Q: The target is a superoxide dismutase from the PVC group: MKRIIITAAVLVVAASNAQQAFAHCEVPCGIYADQRRFEQMLEDQKTIQKAMVSINELAAKSDALSKNQLTRWVVTKEEHATNTQHIIAQYFMTQRLKPGSEGYAKKLAAAHAVMVAAMKCKQSVDPATAATLRSAILDFYRAYEGKEPQIEG

The starting minibinder is: MEKYFKEMFKKAEKAKSKAEALDIFWKYAAKMVKDLGLTADEYEELEDYGRDELRKKYLKRFQ

In silico complex, binder last:
Amino acid sequence: MKRIIITAAVLVVAASNAQQAFAHCEVPCGIYADQRRFEQMLEDQKTIQKAMVSINELAAKSDALSKNQLTRWVVTKEEHATNTQHIIAQYFMTQRLKPGSEGYAKKLAAAHAVMVAAMKCKQSVDPATAATLRSAILDFYRAYEGKEPQIEG
Amino acid sequence: MEKYFKEMFKKAEKAKSKAEALDIFWKYAAKMVKDLGLTADEYEELEDYGRDELRKKYLKRFQ
Repeated sequence: MKRIIITAAVLVVAASNAQQAFAHCEVPCGIYADQRRFEQMLEDQKTIQKAMVSINELAAKSDALSKNQLTRWVVTKEEHATNTQHIIAQYFMTQRLKPGSEGYAKKLAAAHAVMVAAMKCKQSVDPATAATLRSAILDFYRAYEGKEPQIEG
Repeated sequence: MEKYFKEMFKKAEKAKSKAEALDIFWKYAAKMVKDLGLTADEYEELEDYGRDELRKKYLKRFQ
């Protein structure tokens, strides 16, 4: 009798450990996933602004190396603006912004404003357009979270 | 360059959050690039110096 009870307890513990192993994502992935996407978009904005500085410096030069580096910066600017648009469209608009939820229209409008500001960064080398993109990301954060962003830089 | 820092710090002193103060910094950095024609090296120095001074002098009040 005692050995049968011990065997049954071991099986229950093993099944519980399998459930706990799957549930060992101890932090809700959605909360950190949101934060990670906001951080990614803010990093995209910094890279876009730096790229515009480099493009403006290189645009007056005619040597082959300067033209190569200018093209690399243009590609970098495009890629980071596209990545921000991708985050908004696929993560926020598709997965996080649920129709009928509180503030849906305001959140959607703020999300769309980020995509438009990113498009204008693709079409421009004026660093003011990159600063506008940053403001749009922060305004979307305020609409989405309902509070001031806690950022360091 | 000195004029832009003076105006930027004056506005950032009145900011109500870290995010607002840093947004002011990035807008002034963009303005300085356009108005002064900063090189990439000068912009990197602006980013390092101006952001660090903002943190040291003005952002600590939001802790």

A: All structures and outcomes here are computed predictions, with nothing measured at the bench.

Q: What does proline do in place of the binder's Tyr43, in helix 3?

A: The mutant ranks far worse. Tyr43 hydrogen-bonds to the target's Gln49 and lies against Lys50 and Val53. With proline, which lacks that reach and can distort a helix, no reliable binding arrangement emerges.

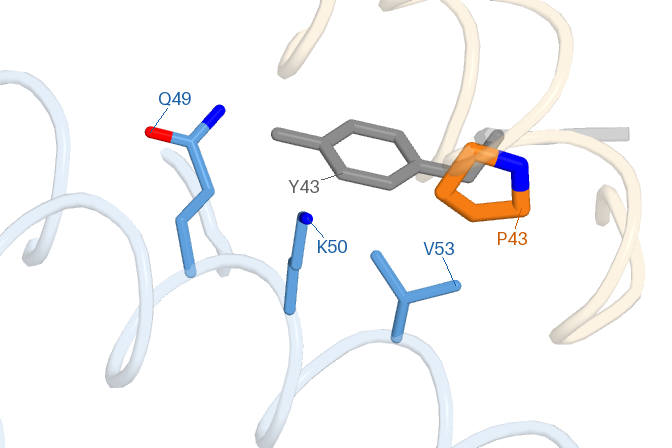
Proline in place of Tyr43, overlaid on the earlier pose near Gln49, Lys50 and Val53, with the old side chain gray, the new orange and target residues blue. Throughout, dashed lines are the polar contacts of just the one model drawn; some don't hold up in repeat predictions, and the text doesn't count them.

Q: And phenylalanine in place of Ala40, with glycine in place of Arg55, both in helix 3?

A: Predicted affinity is lower. Phe40 keeps the backbone hydrogen bond to the target's Glu57 and adds contact with Lys50, but Gly55 gives up a hydrogen bond to the target's Glu152 backbone. The binder's Trp26 also loses contacts, and neither substitution can be blamed alone.

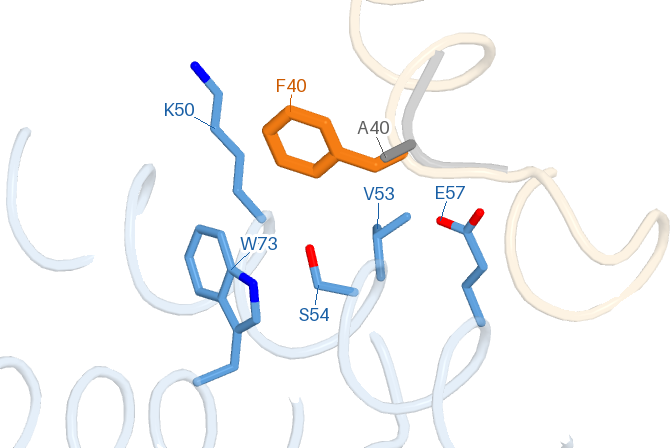
Phenylalanine in place of Ala40, near the target's Lys50, Val53, Ser54 and Glu57.

Q: What about glutamine in place of Leu38, in the binder's loop?

A: It is expected to hurt badly, and the model cannot place the binder with confidence. Leu38 only grazes the target's Val53, so contacts explain little; its hydrophobic side chain may support the binder's fold.

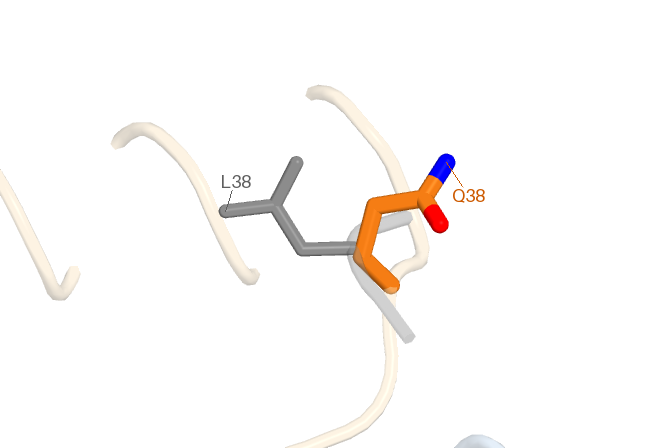
Glutamine in place of Leu38, overlaid on the earlier pose.

Q: How does tyrosine fare in place of Ala30, in helix 2?

A: By the model, this mutant is far less likely to bind. Ala30 rests against the target's Pro127, probably leaving no room for a ring, and the docking becomes uncertain.

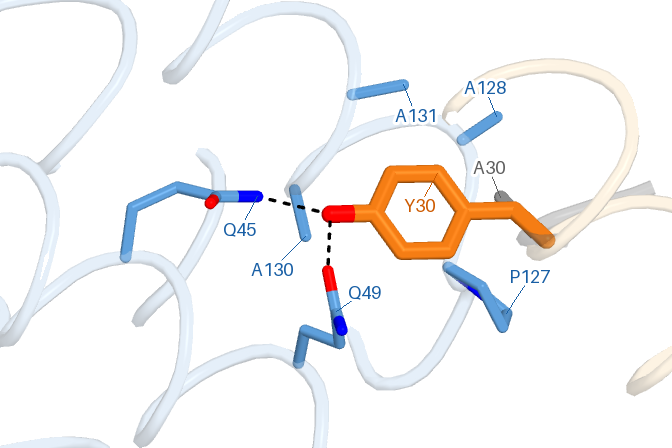
Tyrosine in place of Ala30, near the target's Gln49, Pro127 and Ala131.

Q: Suppose tyrosine goes in place of Lys27, in helix 2, and tryptophan in place of Tyr43?

A: The pair ranks much worse, with no dependable pose. The substitutions remove the side chains that hydrogen-bond to the target's Ser135 and Gln49. Either new ring might crowd the interface.

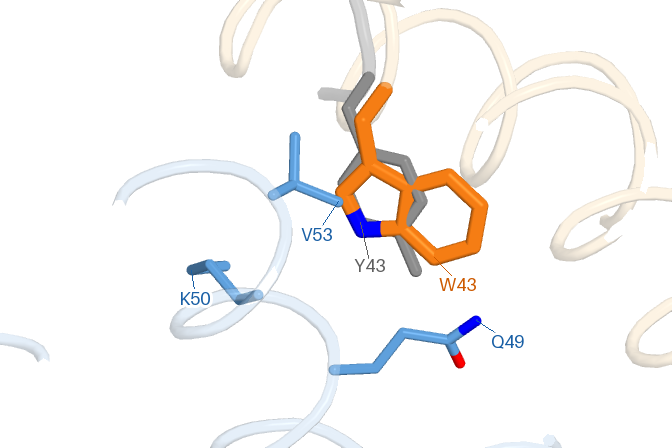
Tryptophan in place of Tyr43, near the target's Gln49, Lys50 and Val53.

Q: What happens with aspartate in place of Glu47, in helix 3?

A: Predicted affinity falls sharply. Glu47 forms a salt bridge with the target's Lys50, while the mutant has no convincing placement. Aspartate keeps the charge, but is shorter and less suited to helices, and either could matter.

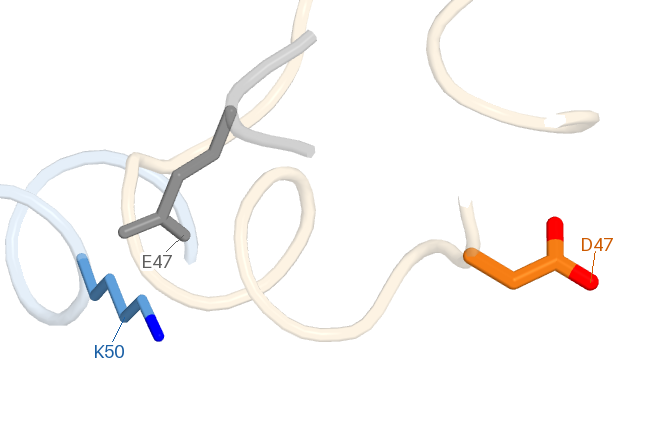
Aspartate in place of Glu47, overlaid on the earlier pose near the target's Lys50.

Q: And proline in place of Lys27, with methionine in place of Leu38?

A: Together they are expected to help, and this mutant becomes the incumbent. Pro27 trades the hydrogen bond to the target's Ser135 for packing against Ala131, while Met38 only brushes Val53 and Glu57. The binder's Asp23 and Arg55 gain salt bridges to the target's Arg134 and Glu152, respectively. This comparison cannot divide the credit.

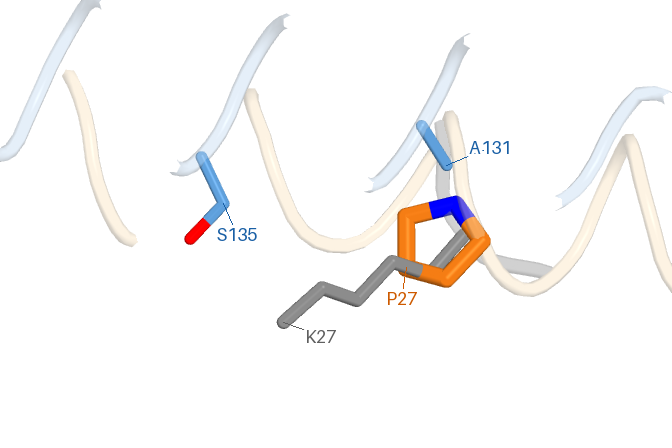
Proline in place of Lys27, near the target's Ala131 and Ser135.

Q: What does tyrosine do in place of Arg51, in helix 3?

A: It ranks far below the incumbent. Arg51 sits near the target's positively charged Lys46 and Arg134, so removing its charge might seem attractive, yet the mutant finds no credible pose. The contacts do not explain this.

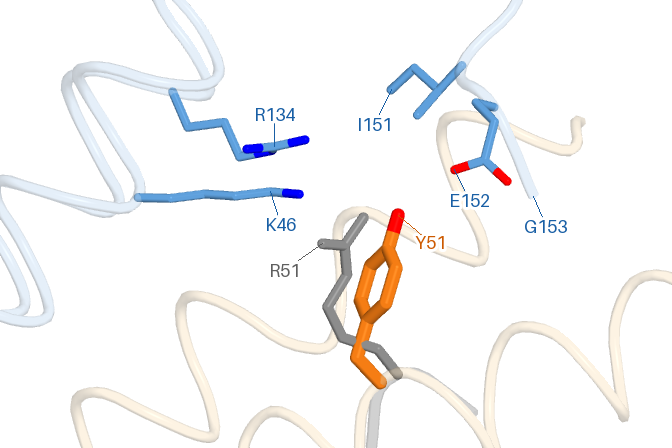
Tyrosine in place of Arg51, near the target's Lys46, Arg134 and Glu152.

Q: How about tyrosine in place of Trp26, in helix 2?

A: Predicted affinity is higher, making this the new incumbent. Tyr26 keeps tryptophan's packing against the target's Lys46, Ala131 and Arg134 and its backbone hydrogen bond to Gln49, and now packs against Gln49 too. The smaller ring may fit better among these mostly long, polar side chains. The binder's Ser17 also gains a hydrogen bond to the target's Pro149 backbone.

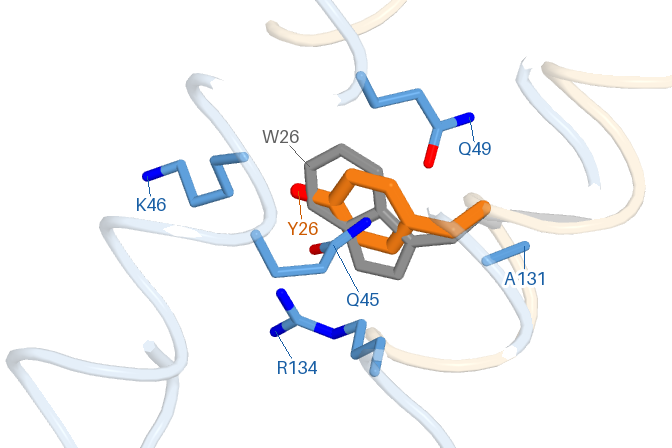
Tyrosine in place of Trp26, near the target's Lys46, Gln49, Ala131 and Arg134.

Q: And valine in place of Ala21, in the same helix?

A: That is expected to hurt greatly. Neither residue makes lasting contact with the target, but the binder's Lys16 and Ser17 lose contacts with the target's Glu148 and Pro149. Branched valine may disturb this end of the helix.

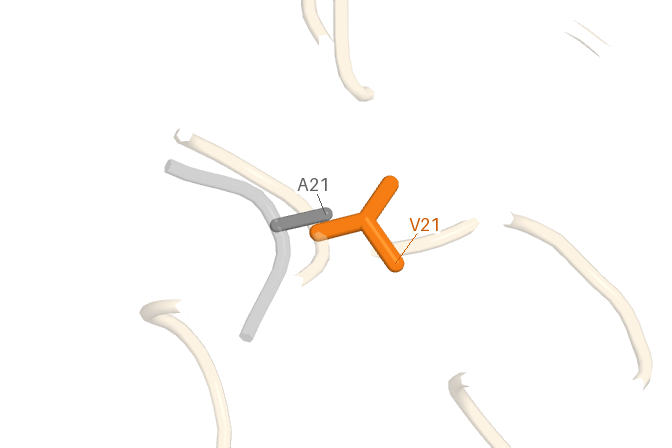
Valine in place of Ala21 on the binder.

Q: What of glutamate in place of Pro27, with phenylalanine in place of Glu47?

A: The model finds binding much less likely and settles on no firm arrangement. Pro27 packs against the target's Ala131, while Glu47 by now only skims Lys46 and Lys50. The new charge or the new ring could be responsible.

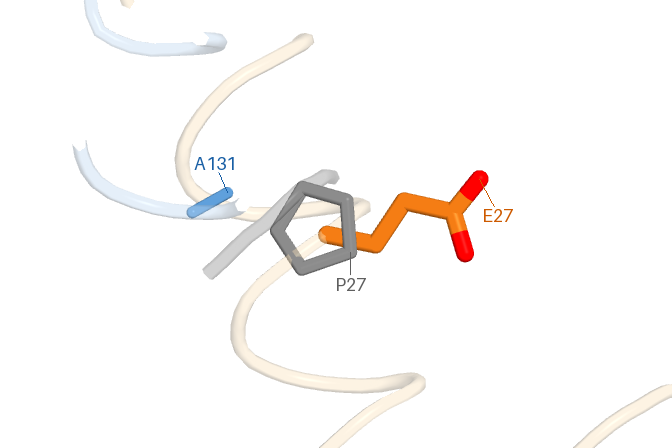
Glutamate in place of Pro27, near the target's Ala131.

Q: What follows from glycine in place of Leu22, in helix 2, and lysine in place of Arg51?

A: A far worse ranking, with uncertain docking. In the incumbent, Leu22 lies against the target's Glu152 and Arg51 hydrogen-bonds to the Gly153 backbone. Glycine offers no side chain and lysine has different bonding geometry, so either may loosen the hold on the target's tail.

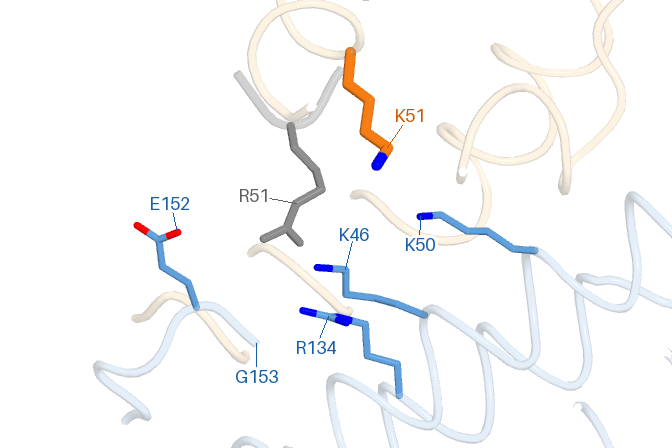
Lysine in place of Arg51, overlaid on the earlier pose near the target's Arg134, Glu152 and Gly153.

Q: And tyrosine in place of the loop's Thr39, with glutamine in place of Glu47?

A: Predicted affinity is much lower, and no trustworthy pose appears. Thr39 packs against the target's Glu57, where tyrosine may be too bulky, and glutamine removes a negative charge near the target's Lys46 and Lys50. The effects cannot be separated.

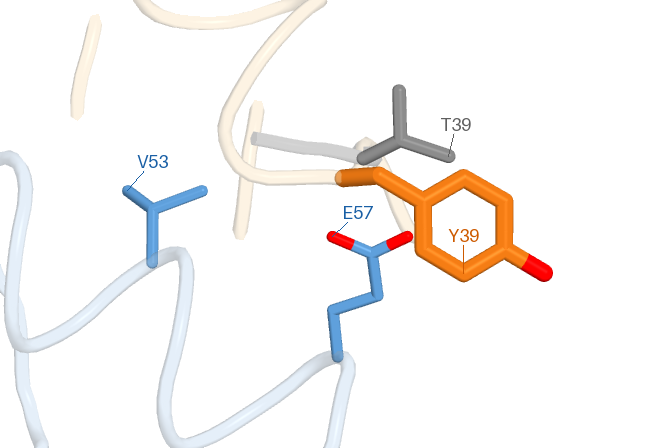
Tyrosine in place of Thr39, overlaid on the earlier pose near the target's Val53 and Glu57.

Q: What about leucine back in place of Met38?

A: It ranks about level, so the incumbent keeps methionine. Both hydrophobic side chains just graze the target's Val53. This suggests that the earlier paired gain came mainly from Pro27.

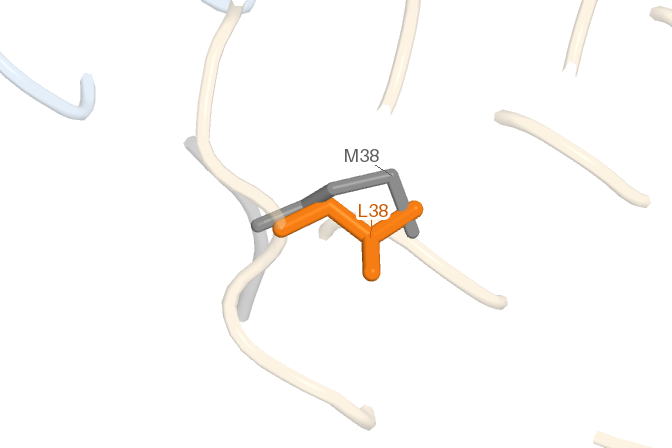
Leucine in place of Met38 on the binder.

Q: How does leucine fare in place of Ala29, in helix 2?

A: The mutant ranks far worse. Alanine's faint contact with the target's Gln49 disappears, as do some more distant contacts made by the binder's Lys16, Ser17 and Asp23. The extra bulk may shift the helix.

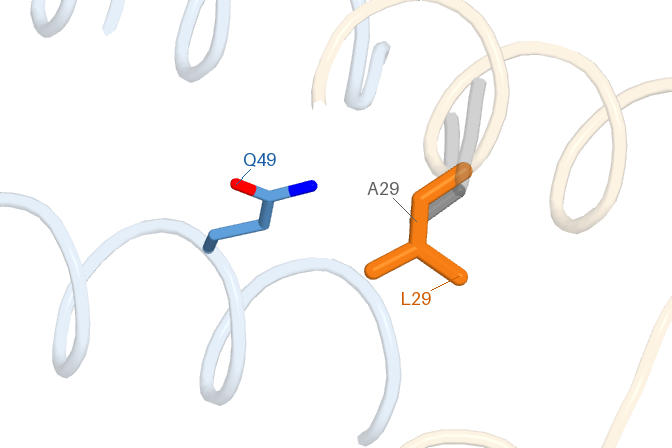
Leucine in place of Ala29, near the target's Gln49.

Q: And arginine in place of Ala29, with leucine in place of Arg51?

A: These are expected to hurt severely, and the binder's placement becomes unreliable. Position 29 again grows larger, while leucine cannot make Arg51's side-chain hydrogen bonds near the target's Gly153. Either could contribute.

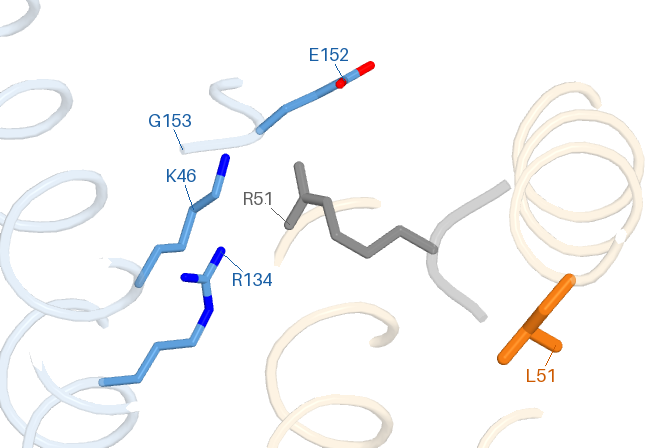
Leucine in place of Arg51, overlaid on the earlier pose near the target's Arg134, Glu152 and Gly153.

Q: What does glutamine do in place of Pro27?

A: The mutant is more likely to bind, by the model, and becomes the incumbent. Proline's packing against the target's Ala131 gives way to light contact with Ala131 and Ser135. Elsewhere, the binder's Asp23 packs against Ser135 and Arg51 gains a salt bridge to the target's Glu152. Glutamine's own contacts explain little; it may let the helix sit better.

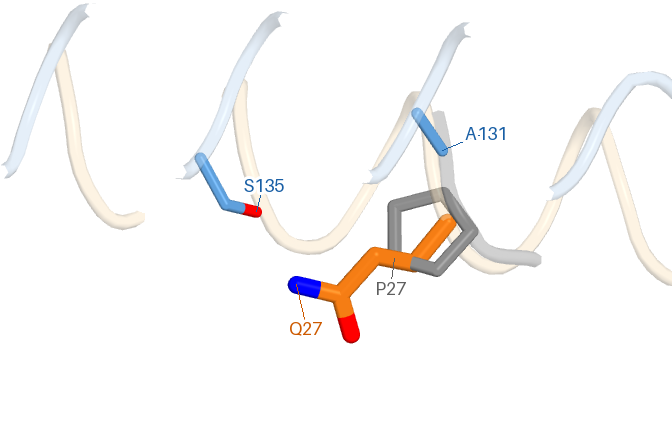
Glutamine in place of Pro27, near the target's Ala131 and Ser135.

Q: Which design is best overall?

A: That last mutant, which ranks far better than the start and has a confidently predicted interface. It carries tyrosine in place of Trp26, glutamine in place of Lys27 and methionine in place of Leu38: MEKYFKEMFKKAEKAKSKAEALDIFYQYAAKMVKDLGMTADEYEELEDYGRDELRKKYLKRFQ

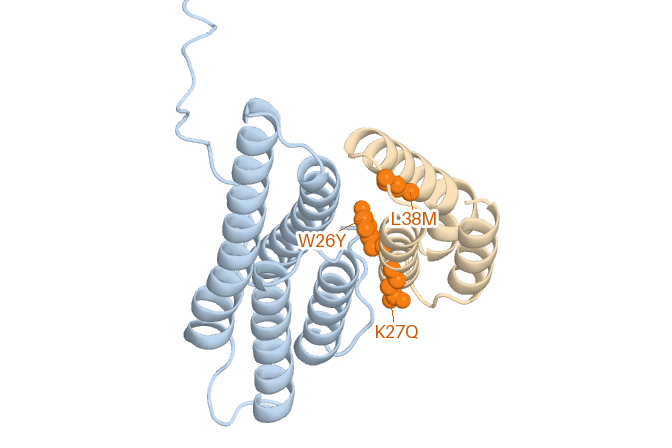
The final complex, with the target pale blue, the binder pale orange and the substituted side chains as orange spheres.

Q: What does this target want from a binder?

A: The predictions favor tyrosine at binder position 26, against the target's Lys46 and Arg134, and at 43, against Gln49, Lys50 and Val53. They favor small Ala30 against the target's Pro127, neutral glutamine at 27 and a hydrophobic residue at 38.

Around these, the binder's Asp23 hydrogen-bonds to Ser135, Lys34 pairs with Asp126, and Thr39 and Ala40 meet Glu57. Its Ser17, Leu22, Arg51 and Arg55 hold the target's acidic tail at Glu148 and Glu152.

The predictions disfavor enlarging the binder's alanines at 21, 29 and 30, or putting proline at 43 or glutamine at 38. Every mutant replacing Glu47 or Arg51 also ranks far worse, though only aspartate at 47 and tyrosine at 51 are tested alone.